Substitutions in a minibinder against a Bradyrhizobium regulator of competence-specific genes

Target sequence, possibly a single domain of the protein: MNREFLIDLFADFGPVAIRKMFSGYGISADGVNFALALRAGLFFRADEVTIPDFEAEGSKPFQYATRAKTVVVNSYWELPARLFDDSEELSQWARAALAAAQRAKVKKRPKLKKAAKKVAKKPPANKRTIKKAVRRVGKGA

Starting binder sequence, 71 residues: EEEEEERIQRIFQERFEDLIDAAEELQREASKTGDEEVEERVDAVFERSFKDLIAYFARLLRELRRRRRRR

This is the structural model for those sequences.
Amino acid sequence: MNREFLIDLFADFGPVAIRKMFSGYGISADGVNFALALRAGLFFRADEVTIPDFEAEGSKPFQYATRAKTVVVNSYWELPARLFDDSEELSQWARAALAAAQRAKVKKRPKLKKAAKKVAKKPPANKRTIKKAVRRVGKGA
Amino acid sequence: EEEEEERIQRIFQERFEDLIDAAEELQREASKTGDEEVEERVDAVFERSFKDLIAYFARLLRELRRRRRRR
């Protein structure tokens, strides 16, 4: 898949940035990557919200074979082939992929940033996990 | 052991996502140079990093399964 094909494919979704990545292309909107165009196929960012839709279509997550083991990359799933001929529905799937990528960024922020906000507020009355356990969020795995 | 594998899998996914974010940012800066060779060099670095990350993760999972079977 070349750059012009990808721009046209996402025409109904809107403008995308397409950059060289992993011997293919990374595809982003608003500075957020939501798809990878690789030799193995076109893969959209996915999470627990969207994976059921891919499974219902019989799609699979991106897999990378090594001598030791095949590794499954569960955060990127192959776009159903039928959508290449349906740009309106493809746009719906692209928006869902962008949303999944944005949700992943939000999850990262609580680990790096938001522990301090909880310090300022007491939980509701009758709270058994007291005060400082919440303030130690940044240490949790 | 299943919890340990799940935690390692989650760490892998986070590292992979971080790698994609870094590649996106650096390719955006590389495109400002107007030099295609800079973009190719950036891609080569991240492609190697991706392969290294995958290989490391595959070895970890294989070793965890060996420990589980033997112990």

The site lay mostly on target strands and loops. It combined nonpolar and aromatic residues (M21, F22, L36, Y64, V71, V73, Y76) with basic ones (R19, K20, R45, K69, K105, K108). The binder met it with two helices, and its starting sequence served as the first working design. All structures and effects came from comparing computed models of the complex, and none was measured. Substituted positions always refer to the binder.

1. The first design combined R to W at position 28 (helix 1) with E to R at position 47 (helix 2). R28 had rested against the like-charged target R19, and E47 had hydrogen-bonded to target S23. Predicted binding weakened relative to the working design. W28 still lay against R19, while R47 met target F22 and gave up the S23 bond, a possible cause of the loss.

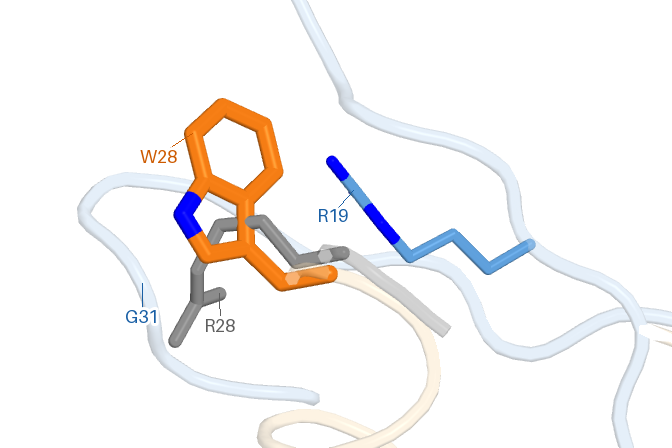
R to W at position 28 near target R19 and G31, with the old side chain gray, the new one orange and target residues blue. Here and below, any dashes link polar atoms that lie close in one sampled model; a bond that most other predictions lack is treated as absent in the text.

2. E to H at position 24 accompanied R to E at position 28, both in helix 1. E24 had formed a salt bridge with target R19 and a hydrogen bond with target S28, and R28 had adjoined R19. The pair was a setback for predicted binding. E28 bridged to R19, but H24 only grazed the target, so the new bridge apparently did not replace what E24 had supplied.

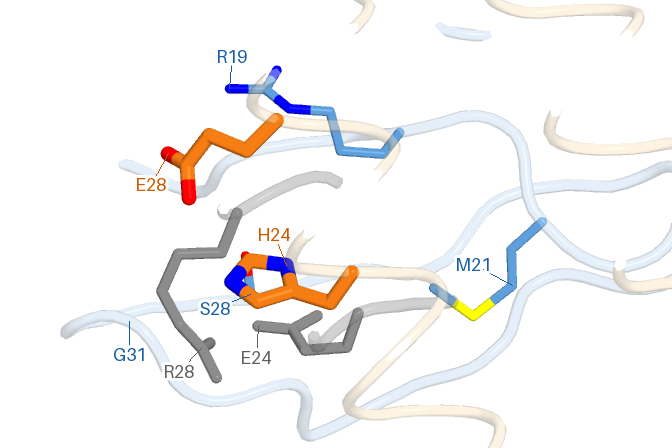
E to H at position 24 and R to E at position 28, with target R19, M21 and S28.

3. D to T at position 21 (helix 1) was paired with E to P at position 47. D21 had brushed target K105, and E47 had bonded to target S23. With both in place, predicted binding fell sharply. The binder could not be placed reliably. Proline lacks a backbone amide hydrogen and may have disrupted helix 2, although its effect was not isolated.

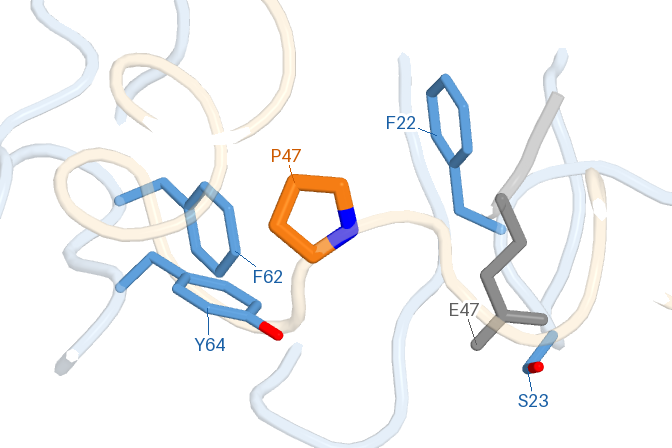
E to P at position 47, overlaid on the earlier pose near target F22 and S23.

4. Q to Y at position 13 (helix 1) came with E to I at position 24. Q13 had contacted target N74, and E24 target R19 and S28. The result was predicted to be a poorer binder than the working design. Y13 reached target V73 and bonded to the N74 backbone, while I24 met target N33. Losing the polar contacts of E24, and the bond from binder Q9 to target V72, may have outweighed these gains.

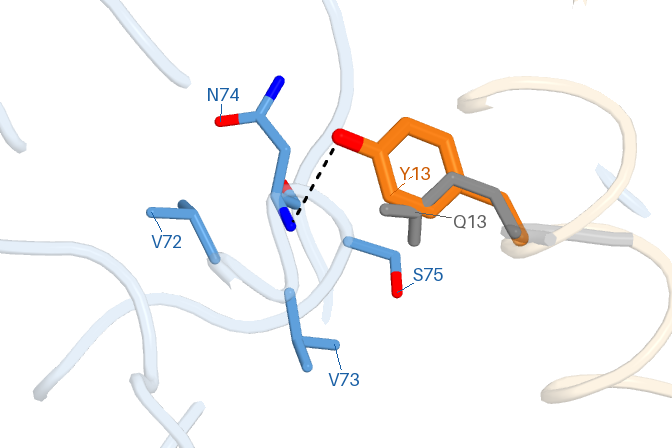
Q to Y at position 13, with target V72, V73 and N74.

5. Helix 2 received E to V at position 39 and I to V at position 54. E39 had scarcely reached target K20, and I54 had rested on target Y64, T66 and V71. Modelled binding improved, and this became the working design. V39 settled against K20, displacing or replacing the contact from binder E40, and V54 retained Y64 and V71. Valine plausibly suited the aliphatic stem of the lysine, but either substitution could have been responsible.

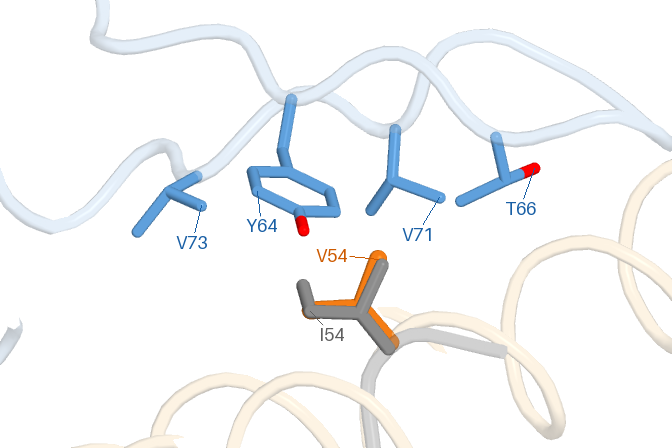
I to V at position 54, with target Y64, T66 and V71.

6. Helix 1 received F to E at position 12 and E to M at position 14. F12 had covered target V71 and V73, and E14 had contacted target K108. Against the working design, the prediction was far worse. No reliable binding arrangement emerged. Placing a carboxylate against the valines was the likelier cause, since nonpolar side chains cannot compensate for the water it loses.

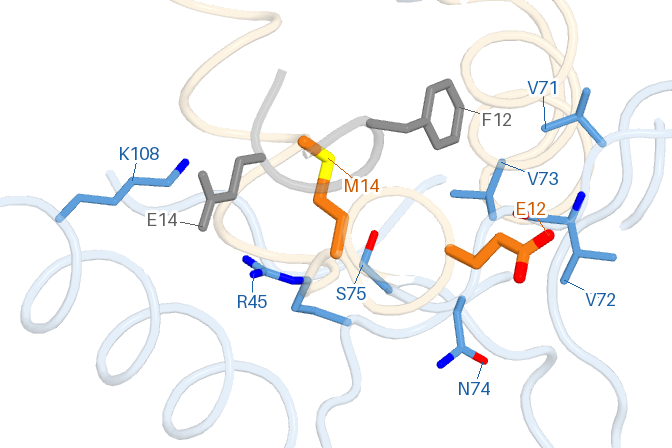
F to E at position 12 and E to M at position 14, overlaid on the earlier pose near target V71, V73 and K108.

7. F to I at position 16 (helix 1) was combined with R to H at position 59 (helix 2). F16 had nestled among target F22, L36, V73 and Y76, whereas R59 had no lasting contact. Predicted binding was essentially unchanged. I16 kept only V73, and H59 stayed free. New contacts from binder Q13 and E17 to target V72, V73 and S75 may have compensated. Neither substitution was kept.

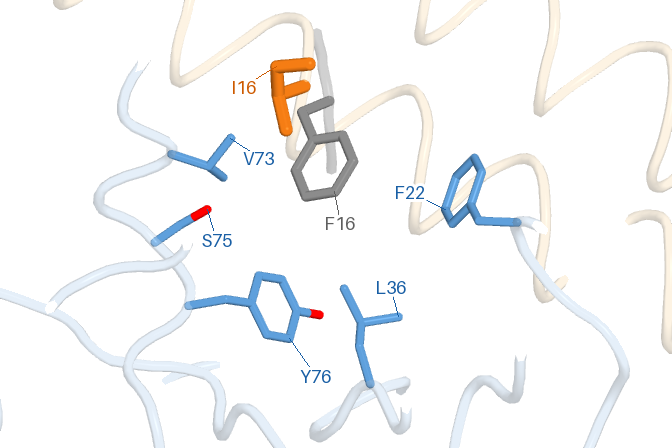
F to I at position 16, with target F22, L36, V73 and Y76.

8. D to F at position 43 (helix 2) accompanied the reversal V to I at position 54. D43 had hydrogen-bonded to the backbone of target F22 and S23, and V54 had touched target Y64 and V71. The pair set predicted binding back. F43 contacted only target K20, and I54 exchanged V71 for F22. The phenyl ring could not supply the backbone bonds, which probably contributed.

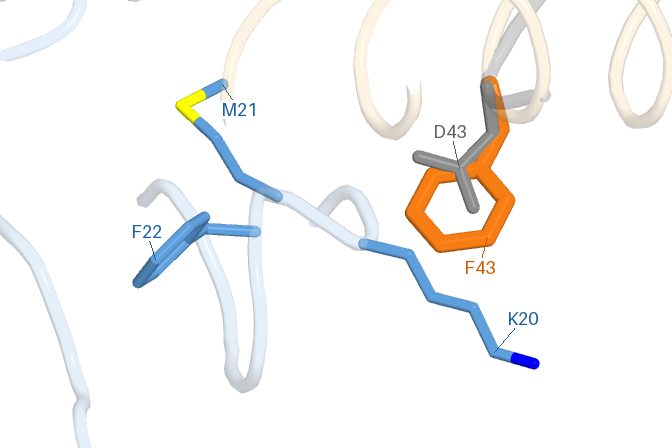
D to F at position 43 near target K20, M21 and F22, with the old binder overlaid on the new pose.

9. E to M at position 24 was joined by A to I at position 55 (helix 2). E24 had bonded to target S28, and A55 had no regular partner. With these in place, expected binding fell. M24 lay against target M21, G26, N33 and L36, and I55 skimmed target T66 and A68. The binder shifted and its F16 left target F22 and Y76, suggesting that the new packing came at the expense of the old.

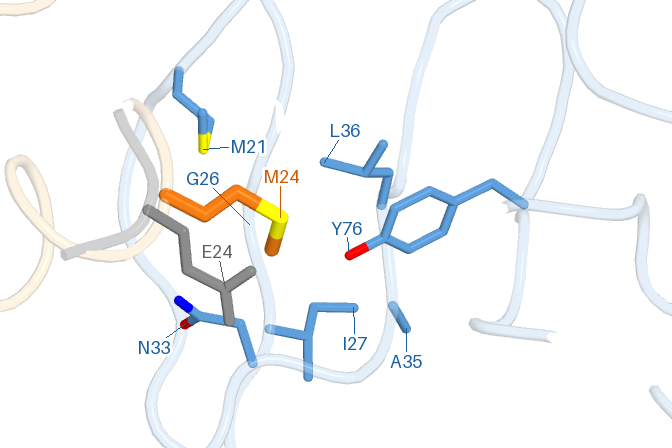
E to M at position 24 near target M21, G26, N33 and L36, with the old binder overlaid on the new pose.

10. E to D at position 17 (helix 1) came with F to M at position 46 (helix 2). E17 had formed salt bridges with target R45 and K108, and F46 had grazed target F22. This was predicted to be a better binder and became the working design. D17 kept the R45 bridge, and M46 remained marginal. Binder D21 gained a bridge to K108 and binder E47 reached F22, so the benefit may have been indirect.

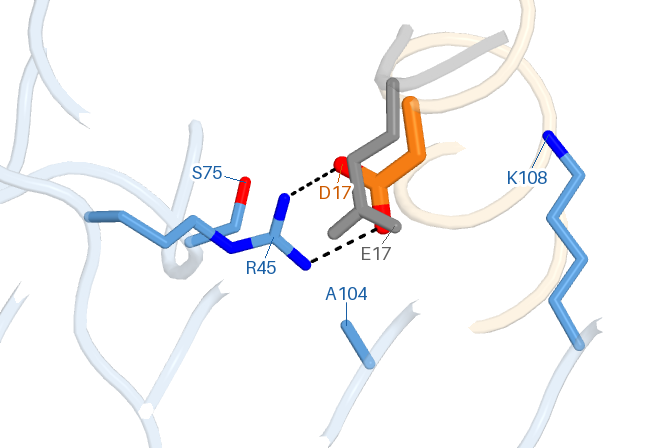
E to D at position 17, with target R45 and K108.

11. S to E at position 31 (helix 1) was paired with V to E at position 39. S31 had no persistent contact, and V39 had leaned on target K20. Modelled binding held steady, and the pair was not retained. E31 formed a salt bridge with target R19, while E39 hardly touched K20, which paired with binder E40. A gain at one position may have cancelled a loss at the other.

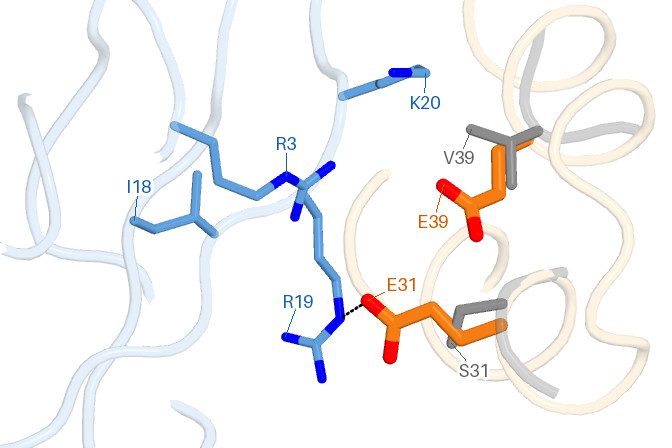
S to E at position 31 and V to E at position 39, with target R19 and K20.

12. S to E at position 31 was next combined with E to T at position 47. S31 had been unengaged, and E47 had touched target F22 and bonded to target S23. The prediction was better, and both substitutions entered the working design. E31 again bridged to target R19, and T47 bonded to both the side chain and backbone of S23. Its short hydroxyl-bearing side chain seemed to suit this loop, though retaining binder V39 may also have let a benefit of E31 show.

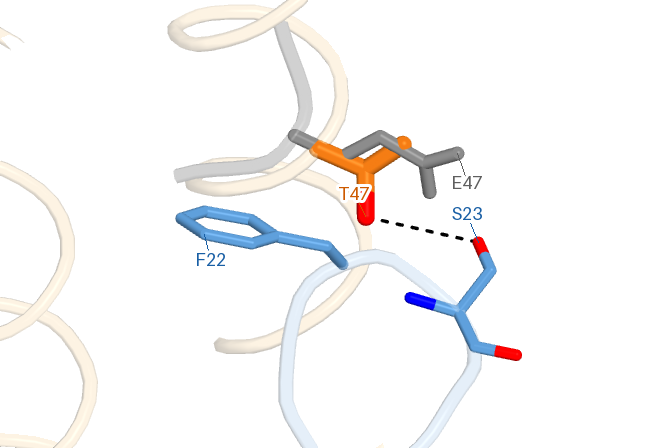
E to T at position 47, with target F22 and S23.

13. I to V at position 20 (helix 1) accompanied F to Y at position 57 (helix 2). I20 had contacted target M21, F22, N33 and Y76, while F57 by then had no stable partner. Predicted binding was about unchanged, and neither substitution was kept. V20 lost only Y76, and Y57 reached target V71. The smaller branched side chain apparently preserved enough packing.

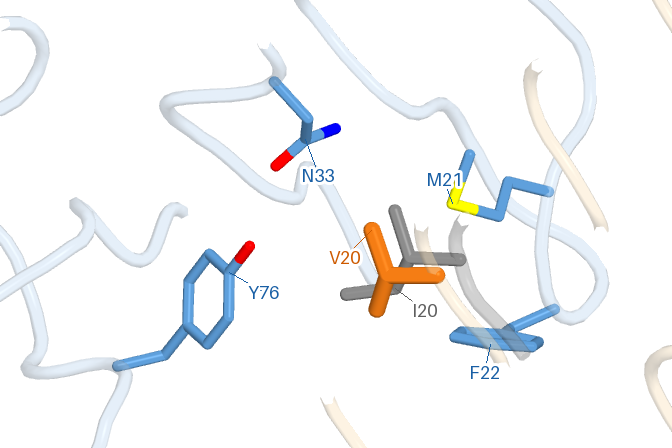
I to V at position 20, with target M21, F22, N33 and Y76.

14. E to Y at position 24 came with A to L at position 58 (helix 2). E24 had by then only skimmed target R19, M21, S28 and N33, and A58 had sat against target T66. The pair was a large setback for predicted binding. Y24 spread over target R19, S28 and G31 to N33, and L58 added target T70 and V71. However, binder F16 lost target F22 and L36, and binder I20 lost M21, suggesting that the added bulk disturbed the central packing.

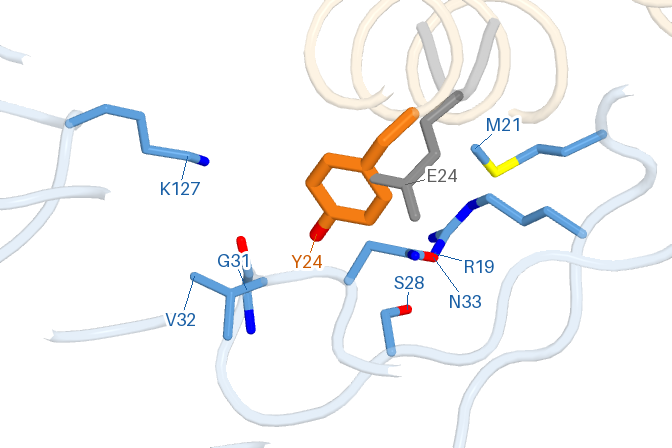
E to Y at position 24, with target R19, S28, G31, V32 and N33.

15. F to Y at position 16 was paired with R to Q at position 62 (helix 2). F16 had contacted target F22, L36, V73 and Y76, and R62 target A68. With both in place, computed binding fell steeply. Q62 kept A68, but Y16 lost F22, and binder T47 lost a bond to target S23. A hydroxyl may have been harder to accommodate in this nonpolar patch than the smaller isoleucine, although position 62 could not be excluded.

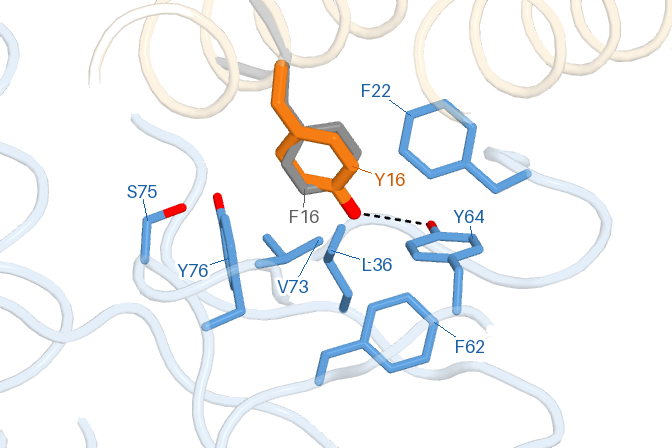
F to Y at position 16 near target F22, L36, V73 and Y76, with the old binder overlaid on the new pose.

16. E to Q at position 14 was combined with L to I at position 61 (helix 2). The old residues had lightly touched target K108 and K69, respectively. The design was predicted to bind about as well as the working design and was not adopted. Q14 and I61 lay more closely against the same lysines, whose flexibility may have made such packing of little value.

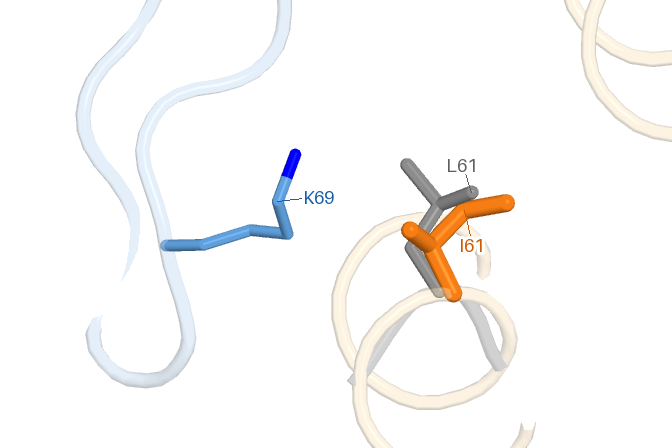
L to I at position 61 near target K69, with the old binder overlaid on the new pose.

17. E to A at position 14 accompanied R to K at position 59. E14 had brushed target K108, and R59 target A68. Modelled binding held steady, and the working design stayed as it was. Both contacts remained faint, and binder D21 gained a salt bridge to K108. Neither original side chain appeared important to the interface.

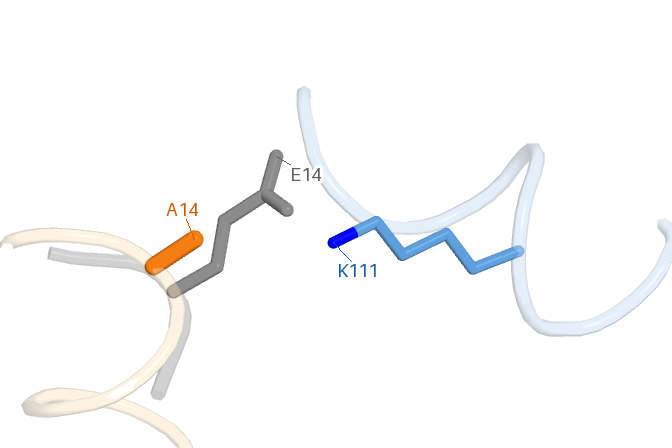
E to A at position 14, with target K111.

18. D to Q at position 17 came with V to N at position 54. D17 had formed a salt bridge with target R45, and V54 had rested on target Y64 and V71. Against the working design, the prediction was worse. Q17 hydrogen-bonded to target R45 and Y76, and N54 kept only Y64. Loss of the charge pair, of nonpolar packing on V71, or of both could have explained the decline.

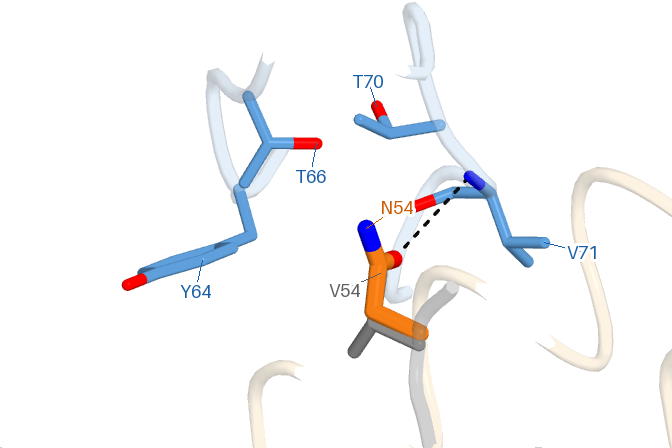
V to N at position 54, with target Y64, T66 and V71.

Design 12 was the best overall, with a confidently modelled interface and far better predicted binding than the start. It carried D17, E31, V39, M46, T47 and V54 as its substituted residues.

Final binder sequence: EEEEEERIQRIFQERFDDLIDAAEELQREAEKTGDEEVVERVDAVMTRSFKDLVAYFARLLRELRRRRRRR

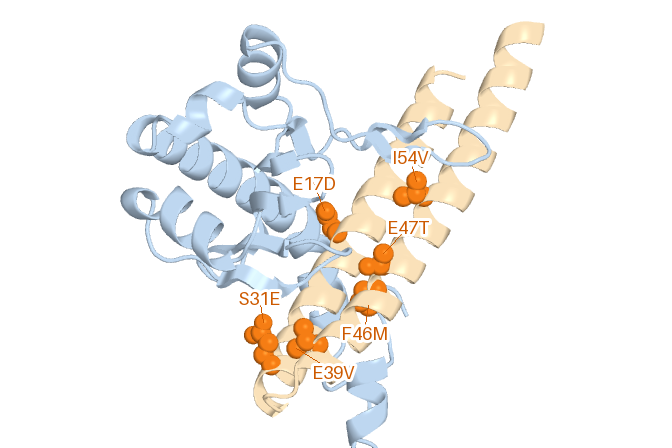
The final complex, with the target pale blue, the binder pale orange and side chains that differ from the start as orange spheres.

The predictions favored a nonpolar center, although paired substitutions left each position's contribution an inference. On helix 1, F12 covered target V71 and V73, while F16 and I20 shared the patch around target F22 and Y76. On helix 2, F50 met target F22, F62 and Y64, and a compact V54 met Y64 and V71. Smaller nonpolar residues were tolerated at positions 16 and 20.

Around this center, the predictions favored acidic residues at positions 17, 18, 21 and 31, facing target R45, K108, K105 and R19, respectively. They also favored valine at position 39 against target K20, and hydrogen bonds from binder Q27, D43 and T47 to the target segment from K20 to S23. Positions 14, 57, 59 and 61 accepted modest changes.

The predictions disfavored designs with charge or added polarity at positions 12, 16 or 54, phenylalanine at 43, or proline or arginine at 47. Every design that replaced E24 also fared worse, even when the replacement made more contact. Added bulk was best avoided wherever it drew binder F16 away from target F22.